# Fitting a nanobody to ribosomal protein bS16

How does a binder cover a patch of hydrophobic side chains when that patch is interspersed with lysines, glutamines and exposed backbone? Carbon surfaces call for close packing, while polar groups need partners if they are to give up water. This site on small ribosomal subunit protein bS16, from Bdellovibrionota, poses both demands.

Target sequence: MAVSIRLSRQGAKKHPQYLIVAVDSQSKRDGEYLEKLGHYYPKAKTQAEKIEINAEALKAWQAKGAQLSQTVGQLVKTLAK

Starting nanobody sequence: QVQLVESGGGLVQAGGSLRLSCAASGRTDSALAEGWFRQAPGKEREFVAVVLLIGGSTDYAHSVKGRFTISRDNAKNTVYLQMNSLKPEDTAVYYCAVFMLDSSGKLRWYWGQGTQVTVSS

Backbone model:
Amino acid sequence: MAVSIRLSRQGAKKHPQYLIVAVDSQSKRDGEYLEKLGHYYPKAKTQAEKIEINAEALKAWQAKGAQLSQTVGQLVKTLAK
Amino acid sequence: QVQLVESGGGLVQAGGSLRLSCAASGRTDSALAEGWFRQAPGKEREFVAVVLLIGGSTDYAHSVKGRFTISRDNAKNTVYLQMNSLKPEDTAVYYCAVFMLDSSGKLRWYWGQGTQVTVSS
Repeated sequence: MAVSIRLSRQGAKKHPQYLIVAVDSQSKRDGEYLEKLGHYYPKAKTQAEKIEINAEALKAWQAKGAQLSQTVGQLVKTLAK
Repeated sequence: QVQLVESGGGLVQAGGSLRLSCAASGRTDSALAEGWFRQAPGKEREFVAVVLLIGGSTDYAHSVKGRFTISRDNAKNTVYLQMNSLKPEDTAVYYCAVFMLDSSGKLRWYWGQGTQVTVSS
């Protein structure tokens, strides 16, 4: 089982919000995930408020070989600039 | 509490090379990315390079692509910046930085004290 860390769309069109989730990389079904890891709020006013991740859960998935999706990887790189 | 210690800076002739090191200690197991920034006198601090700790993907400022390489030694908890084909405009204080989750789960930058790189013409 290959696990990916992805964004899952939640909020309304004018107020997008995302869950940060661990999913089976081969799953095609929206809304199904192995674990919710946190949230991404693109409209938040500060960088610190934009993203919230359970550090222990993320570390545990990384230890099992989970990879960041291209979208999540790019998000982290953008926030880190 | 995380501490970052840069080393490897110095004076080098244009066209030369330097390798910067950044040793991290303390609580670094929640880090998502590590990187390098630089600040020349009278200018704002600018992004240089970043590496993701999950997956190892990298990115670079346009001005250094092809000349600088960021890498990490996980066993030593150390990140490196290999700087080749140095130009006088690369002269700056170089800062190591780690992008990690604080206790509330929010991402924050933690900075080192910087190391001077001076490239003479």

All structures and effects on binding here come from computation, and none is measured. Numbering is sequential along each chain, with no antibody scheme. Every change is in the binder, and each mutant is compared with the parent, the best design so far.

## The CDR2 and CDR3 loops

Problem: In CDR3, L101 packs against target I53 and A55, and K106 against target A48. What do L101Y and K106D do together?

Solution: The mutant ranks lower, and no reliable pose emerges. Either the bulky ring or the charge reversal could be responsible.

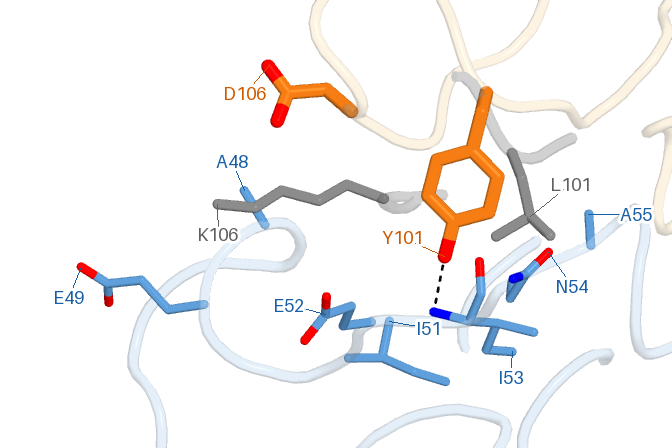
L101Y and K106D near target A48, I53 and A55, with old side chains gray, new ones orange and target residues blue. Throughout, dashed lines are the polar contacts of just the one model drawn; the text goes by what most predictions agree on, which may be fewer bonds.

Problem: I54 in CDR2 lies against target Q62 and L68. How does I54S fare, combined with K106R beside target A48?

Solution: It comes out far ahead in the prediction and becomes the parent. S54 hydrogen-bonds to target Q67 and the L68 backbone, while R106 bonds to the A48 backbone. A small hydroxyl plausibly suits this polar loop, though either change may contribute.

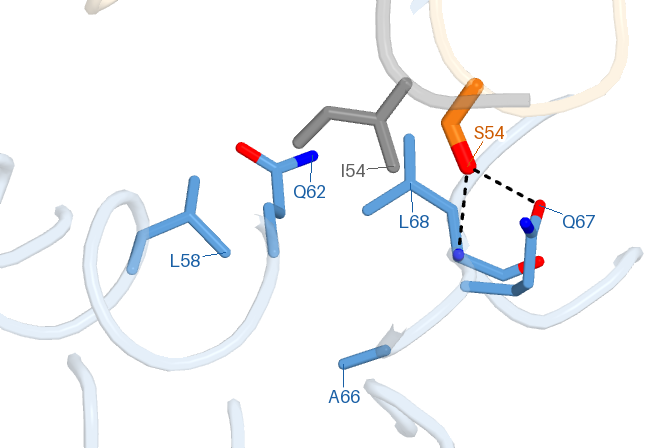
I54S beside target Q62, Q67 and L68.

Problem: L52 in CDR2 covers G73, V76 and K77 on a target helix. What if L52A joins L101Y, next to target I53 and A55?

Solution: The pair is expected to hurt badly, and the pose is uncertain. Alanine probably leaves the helix underpacked, but tyrosine is also a suspect.

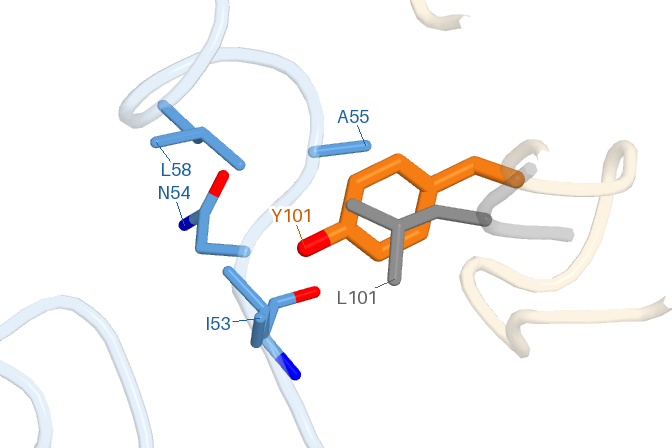
L101Y near target I53, A55 and L58, laid onto the parent's pose.

Problem: With L52 on that helix and S54 bonded to target Q67 and L68, what follows from L52I and S54G?

Solution: This mutant ranks far lower. Isoleucine touches the same three residues, whereas glycine only grazes Q67. The lost hydrogen bonds are a likely cause, although isoleucine's different branching may matter too.

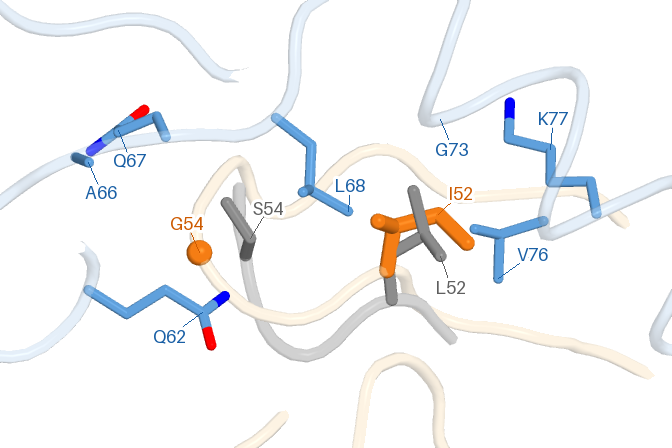
L52I and S54G with target Q67, L68, G73, V76 and K77.

Problem: L101 still rests on target I53 and A55. What about L101P alone?

Solution: Proline ranks higher and is carried forward. It keeps both contacts and adds target L58. CDR1 also gains contacts, with binder D29, S30 and L32 reaching target Q62, A55 and L68, while a few elsewhere disappear. The compact, rigid ring may let the loops settle more closely.

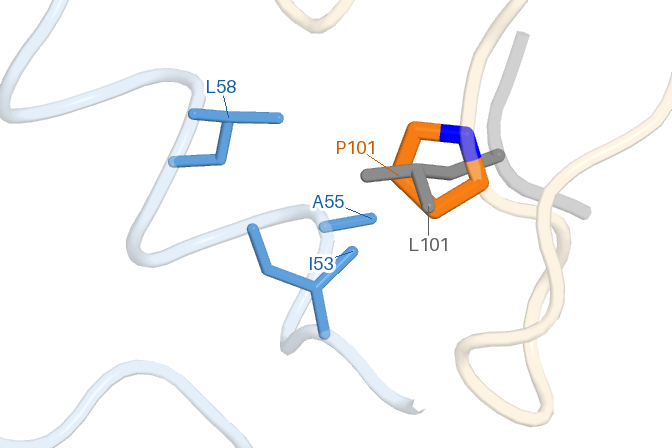
L101P against target I53, A55 and L58.

Problem: S104 in CDR3 only brushes target E52. Does S104N matter?

Solution: The prediction is level, so the parent stays. Asparagine is equally peripheral, which probably explains the indifference.

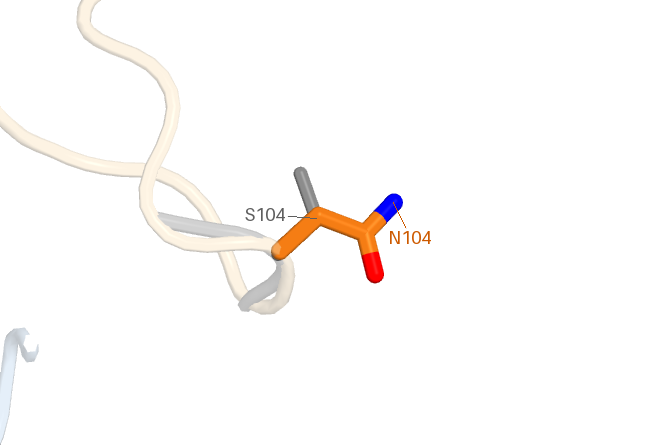
S104N, with no target residue close enough to draw.

Problem: P101 meets target I53, A55 and L58, and L107 in CDR3 meets target I51. How do P101W and L107V compare?

Solution: They fall far behind in the prediction. Tryptophan adds I51, but valine hardly reaches it. Several CDR1 contacts vanish, and binder R27 nears the like-charged target K59. The large ring may displace its neighbors, with the shorter valine compounding the loss.

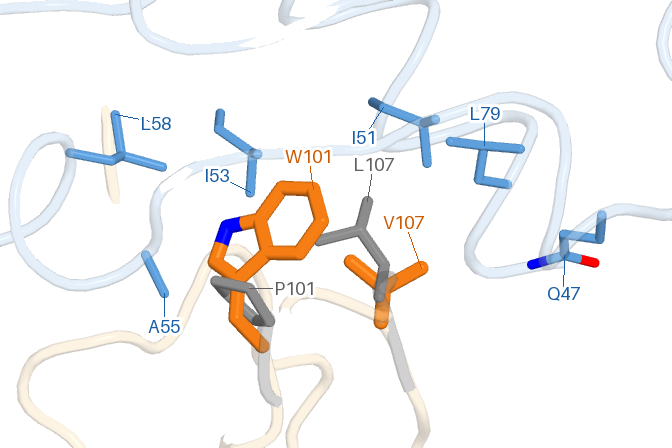
P101W and L107V among target I51, I53, A55 and L58.

## CDR2 and the C-terminal helix

Problem: Binder D59 forms a salt bridge with target K81, and L52 packs along the preceding helix. What happens with L52Q and D59Q?

Solution: The result ranks far lower, without a dependable pose. Putting an amide on a hydrophobic patch and removing a charge pair could each be costly.

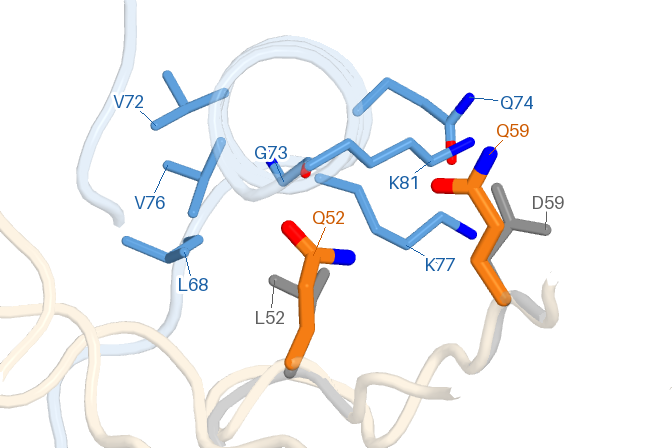
L52Q and D59Q near target G73, V76, K77 and K81, laid onto the parent's pose.

Problem: V50 in CDR2 makes only glancing contact with target A80. What does V50L bring?

Solution: It ranks about the same and is not kept. Leucine reaches target K77, and binder W109 bonds to the A80 backbone, so added contacts need not mean a predicted gain.

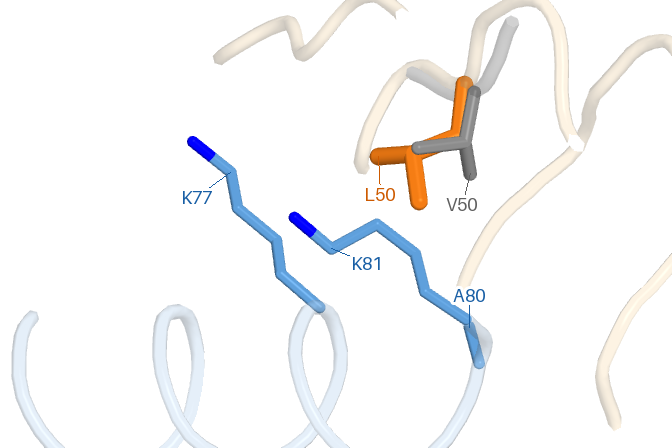
V50L beside target K77, A80 and K81.

## CDR3 and the target strand

Problem: G105 shares a backbone hydrogen bond with target I53. What is the effect of G105A?

Solution: The two designs come out even, and glycine stays. Alanine preserves the bond and packs against target E52 and I53, suggesting room for a methyl group.

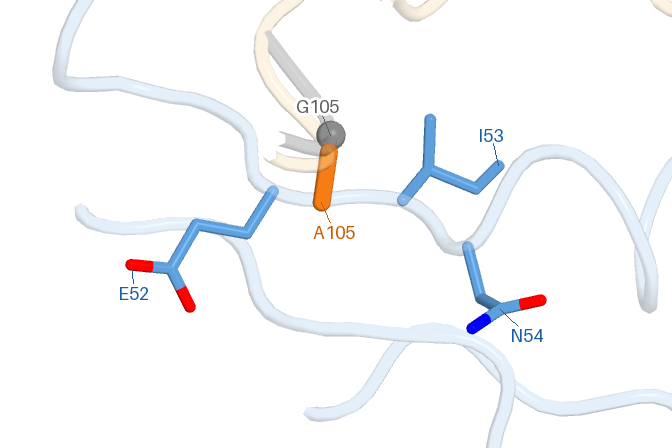
G105A along target E52, I53 and N54.

Problem: Suppose G105M alters that strand partner while P101L replaces the proline against target I53, A55 and L58. What then?

Solution: A large loss is predicted. Methionine touches target N54 without the I53 backbone bond, and leucine gives up L58. Leucine already trailed proline, and the broken strand pairing probably adds to the cost.

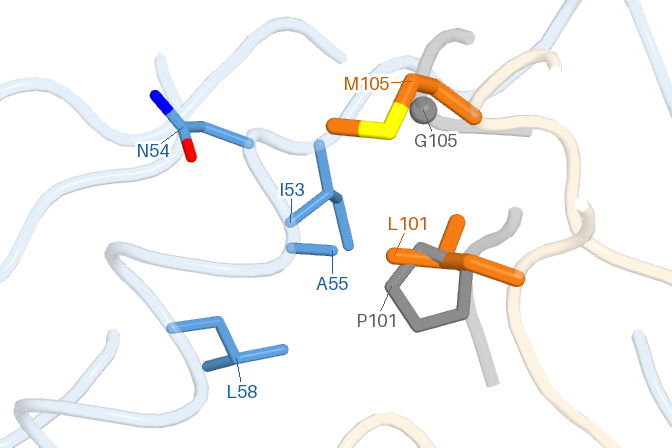
G105M and P101L near target I53, N54, A55 and L58.

## CDR1 and CDR2 across the helices

Problem: D29 in CDR1 pairs with target K59 and bonds through its backbone to target Q62. How does D29Y fare with L52D, facing target G73, V76 and K77?

Solution: The mutant ranks lower. Tyrosine scarcely touches K59 or Q62, aspartate retains only G73, and binder S54 loses its bond to target Q67. A carboxylate seems poorly suited to covering V76, though the two effects cannot be separated.

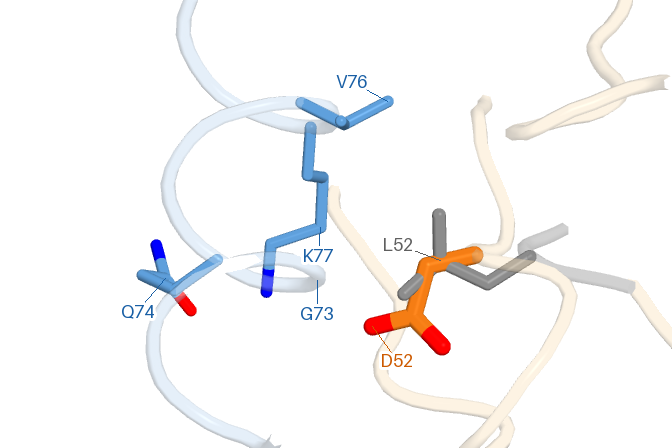
L52D facing target G73, V76 and K77.

Problem: Binder D29 and D59 form salt bridges with target K59 and K81, respectively. What do D29Q and D59E do?

Solution: The ranking barely moves, and the parent stands. Glutamate keeps the K81 bridge. Glutamine keeps the K59 packing and Q62 bond without a charge, suggesting that this salt bridge is dispensable.

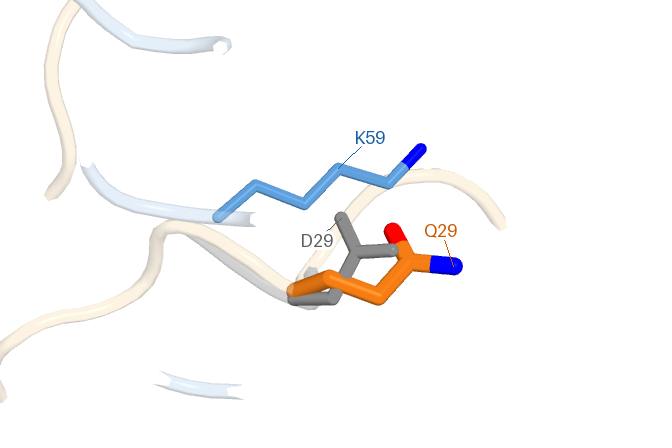
D29Q beside target K59.

Problem: L32 in CDR1 touches target L58, L68 and V76, and L52 also meets V76. How are L32Y and L52Y received?

Solution: They rank far lower, and the complex cannot be placed with confidence. Two aromatic rings may overcrowd the space the leucines share.

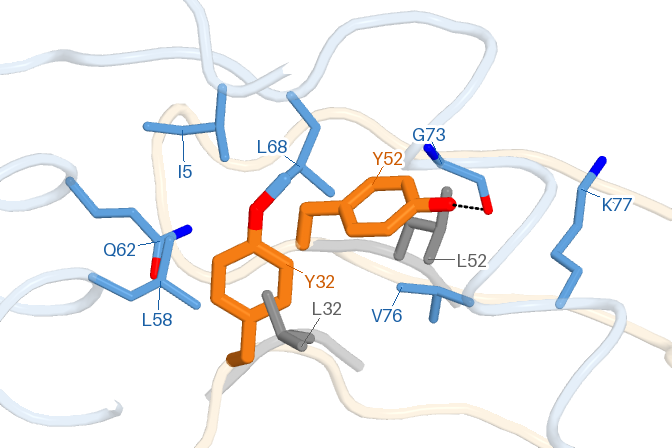
L32Y and L52Y among target L58, L68, G73, V76 and K77.

Problem: V50 grazes target A80, while S54 bonds to target Q67 and L68. What comes of V50W with S54V?

Solution: This pair comes out far behind in the prediction, and the pose shifts. Tryptophan spreads over target L68, G73, V76 and K77, while valine lands on K59, Q62 and A63. Binder D29 loses its salt bridge. Added bulk and the missing hydroxyl may both favor the displacement.

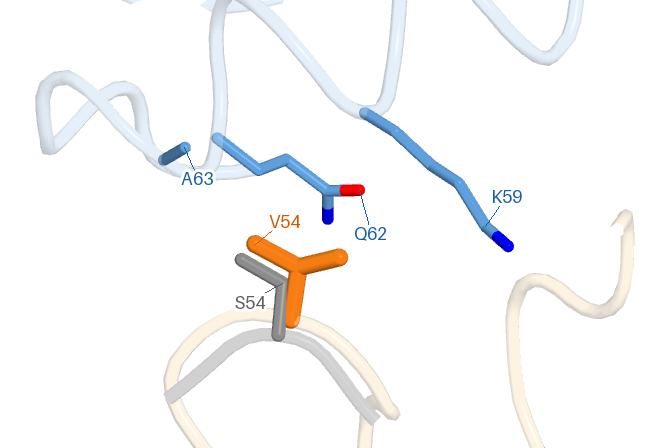
S54V near target K59, Q62 and A63, with the old binder laid onto the new pose.

## CDR3 and neighboring CDR1

Problem: G105 bonds to the target I53 backbone, and L107 packs against target I51. What about G105P and L107F?

Solution: Together they are expected to hurt greatly. The backbone bond survives, but phenylalanine sits on I53 instead of I51, and binder P101 loses target I53 and L58. One or both rings may distort the loop.

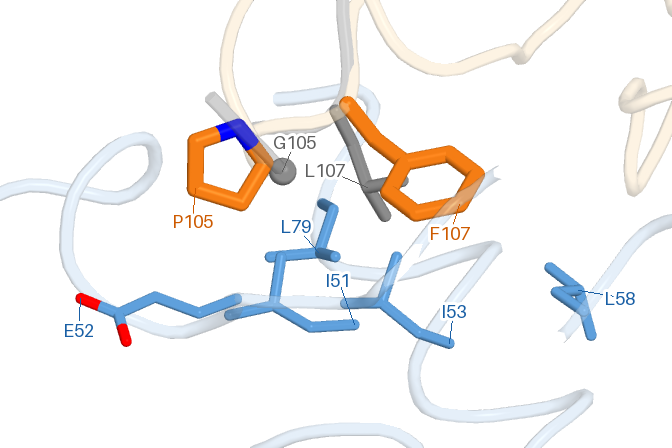
G105P and L107F beside target I51, E52 and I53.

Problem: D29 engages target K59 and Q62, and S30 rests on target A55. Do D29N and S30A make a difference?

Solution: The prediction is essentially unchanged, so neither is kept. Asparagine holds the K59 packing and Q62 bond, while alanine makes only light contacts. Again the charge at binder position 29 appears optional.

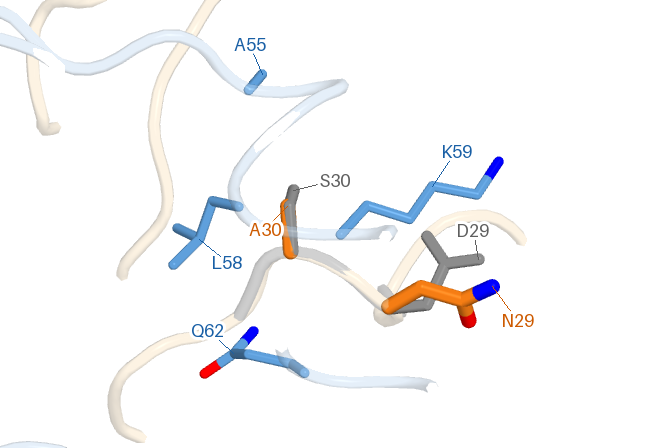
D29N and S30A near target A55, L58, K59 and Q62.

Problem: R106 now skims target A48 and I51, and W109 in CDR3 packs against target A80. How do R106N and W109H perform?

Solution: The mutant ranks higher and becomes the parent. Asparagine stays peripheral, while histidine packs on A80 and bonds to its backbone. Binder F37, V50 and L107 gain contacts with target K81, K77 and Q47. A smaller ring may improve the seating, but tryptophan sometimes makes the same bond, and neither change is isolated.

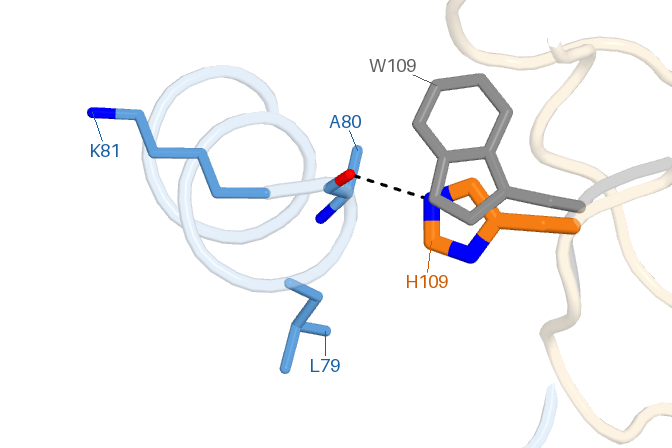
W109H beside target L79, A80 and K81.

Problem: S30 touches target A55, and P101 touches target A55 and L58. What follows from S30A and P101R?

Solution: The design ranks far lower and has no trustworthy pose. S30A was tolerated in another pairing, so suspicion falls on the long, charged arginine at a hydrophobic patch.

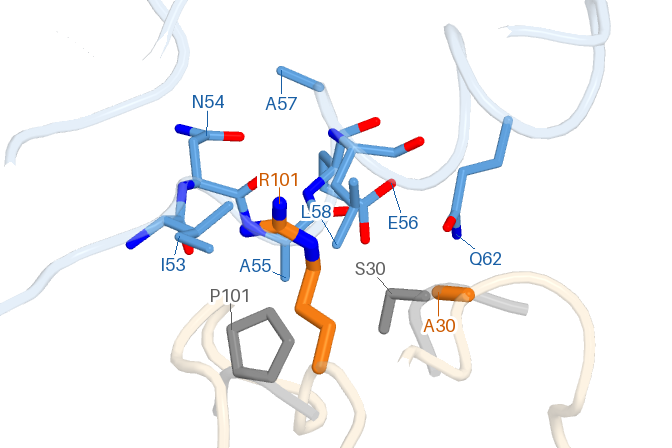
P101R and S30A near target I53, A55 and L58, laid onto the parent's pose.

## The whole interface

The best design carries I54S, L101P, K106N (by way of arginine) and W109H. It ranks far above the start, with a confidently predicted interface.

Final sequence: QVQLVESGGGLVQAGGSLRLSCAASGRTDSALAEGWFRQAPGKEREFVAVVLLSGGSTDYAHSVKGRFTISRDNAKNTVYLQMNSLKPEDTAVYYCAVFMPDSSGNLRHYWGQGTQVTVSS

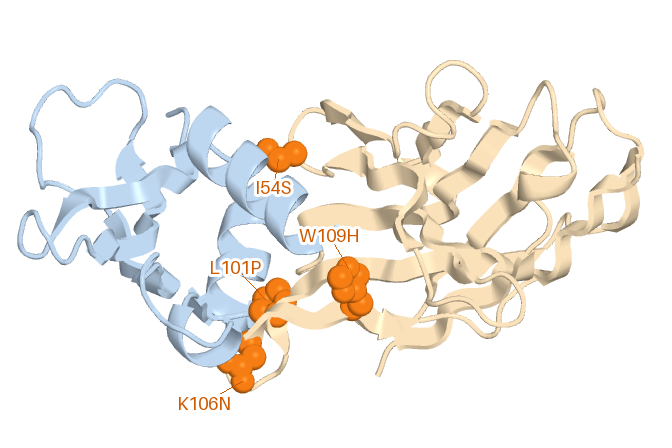
The final complex, with the target pale blue, the binder pale orange and side chains that differ from the start as orange spheres.

The predictions favor compact hydrophobic packing at the center: binder P101 on target A55 and L58, L32 and L52 around target L68 and V76, and L107 on target I51 and I53. Proline at 101 has the most direct support, since it is tested alone. The leucines are only ever replaced alongside another change.

Around this core, the predictions favor a small hydrogen-bonding side chain at binder 54 for target Q67 and L68, and glycine or alanine at 105 for backbone pairing with target I53. They also favor an acid at binder 59 facing target K81, and H109 against target A80 in combination with N106. Binder position 29 accepts an acid or an amide, and 30 and 104 tolerate the modest changes tried.

Designs fare poorly in the predictions when they crowd the core with aromatic rings, put charged or polar groups on its hydrophobic patches, shorten its leucines, or give up the hydrogen bonds to the target's loop and strand.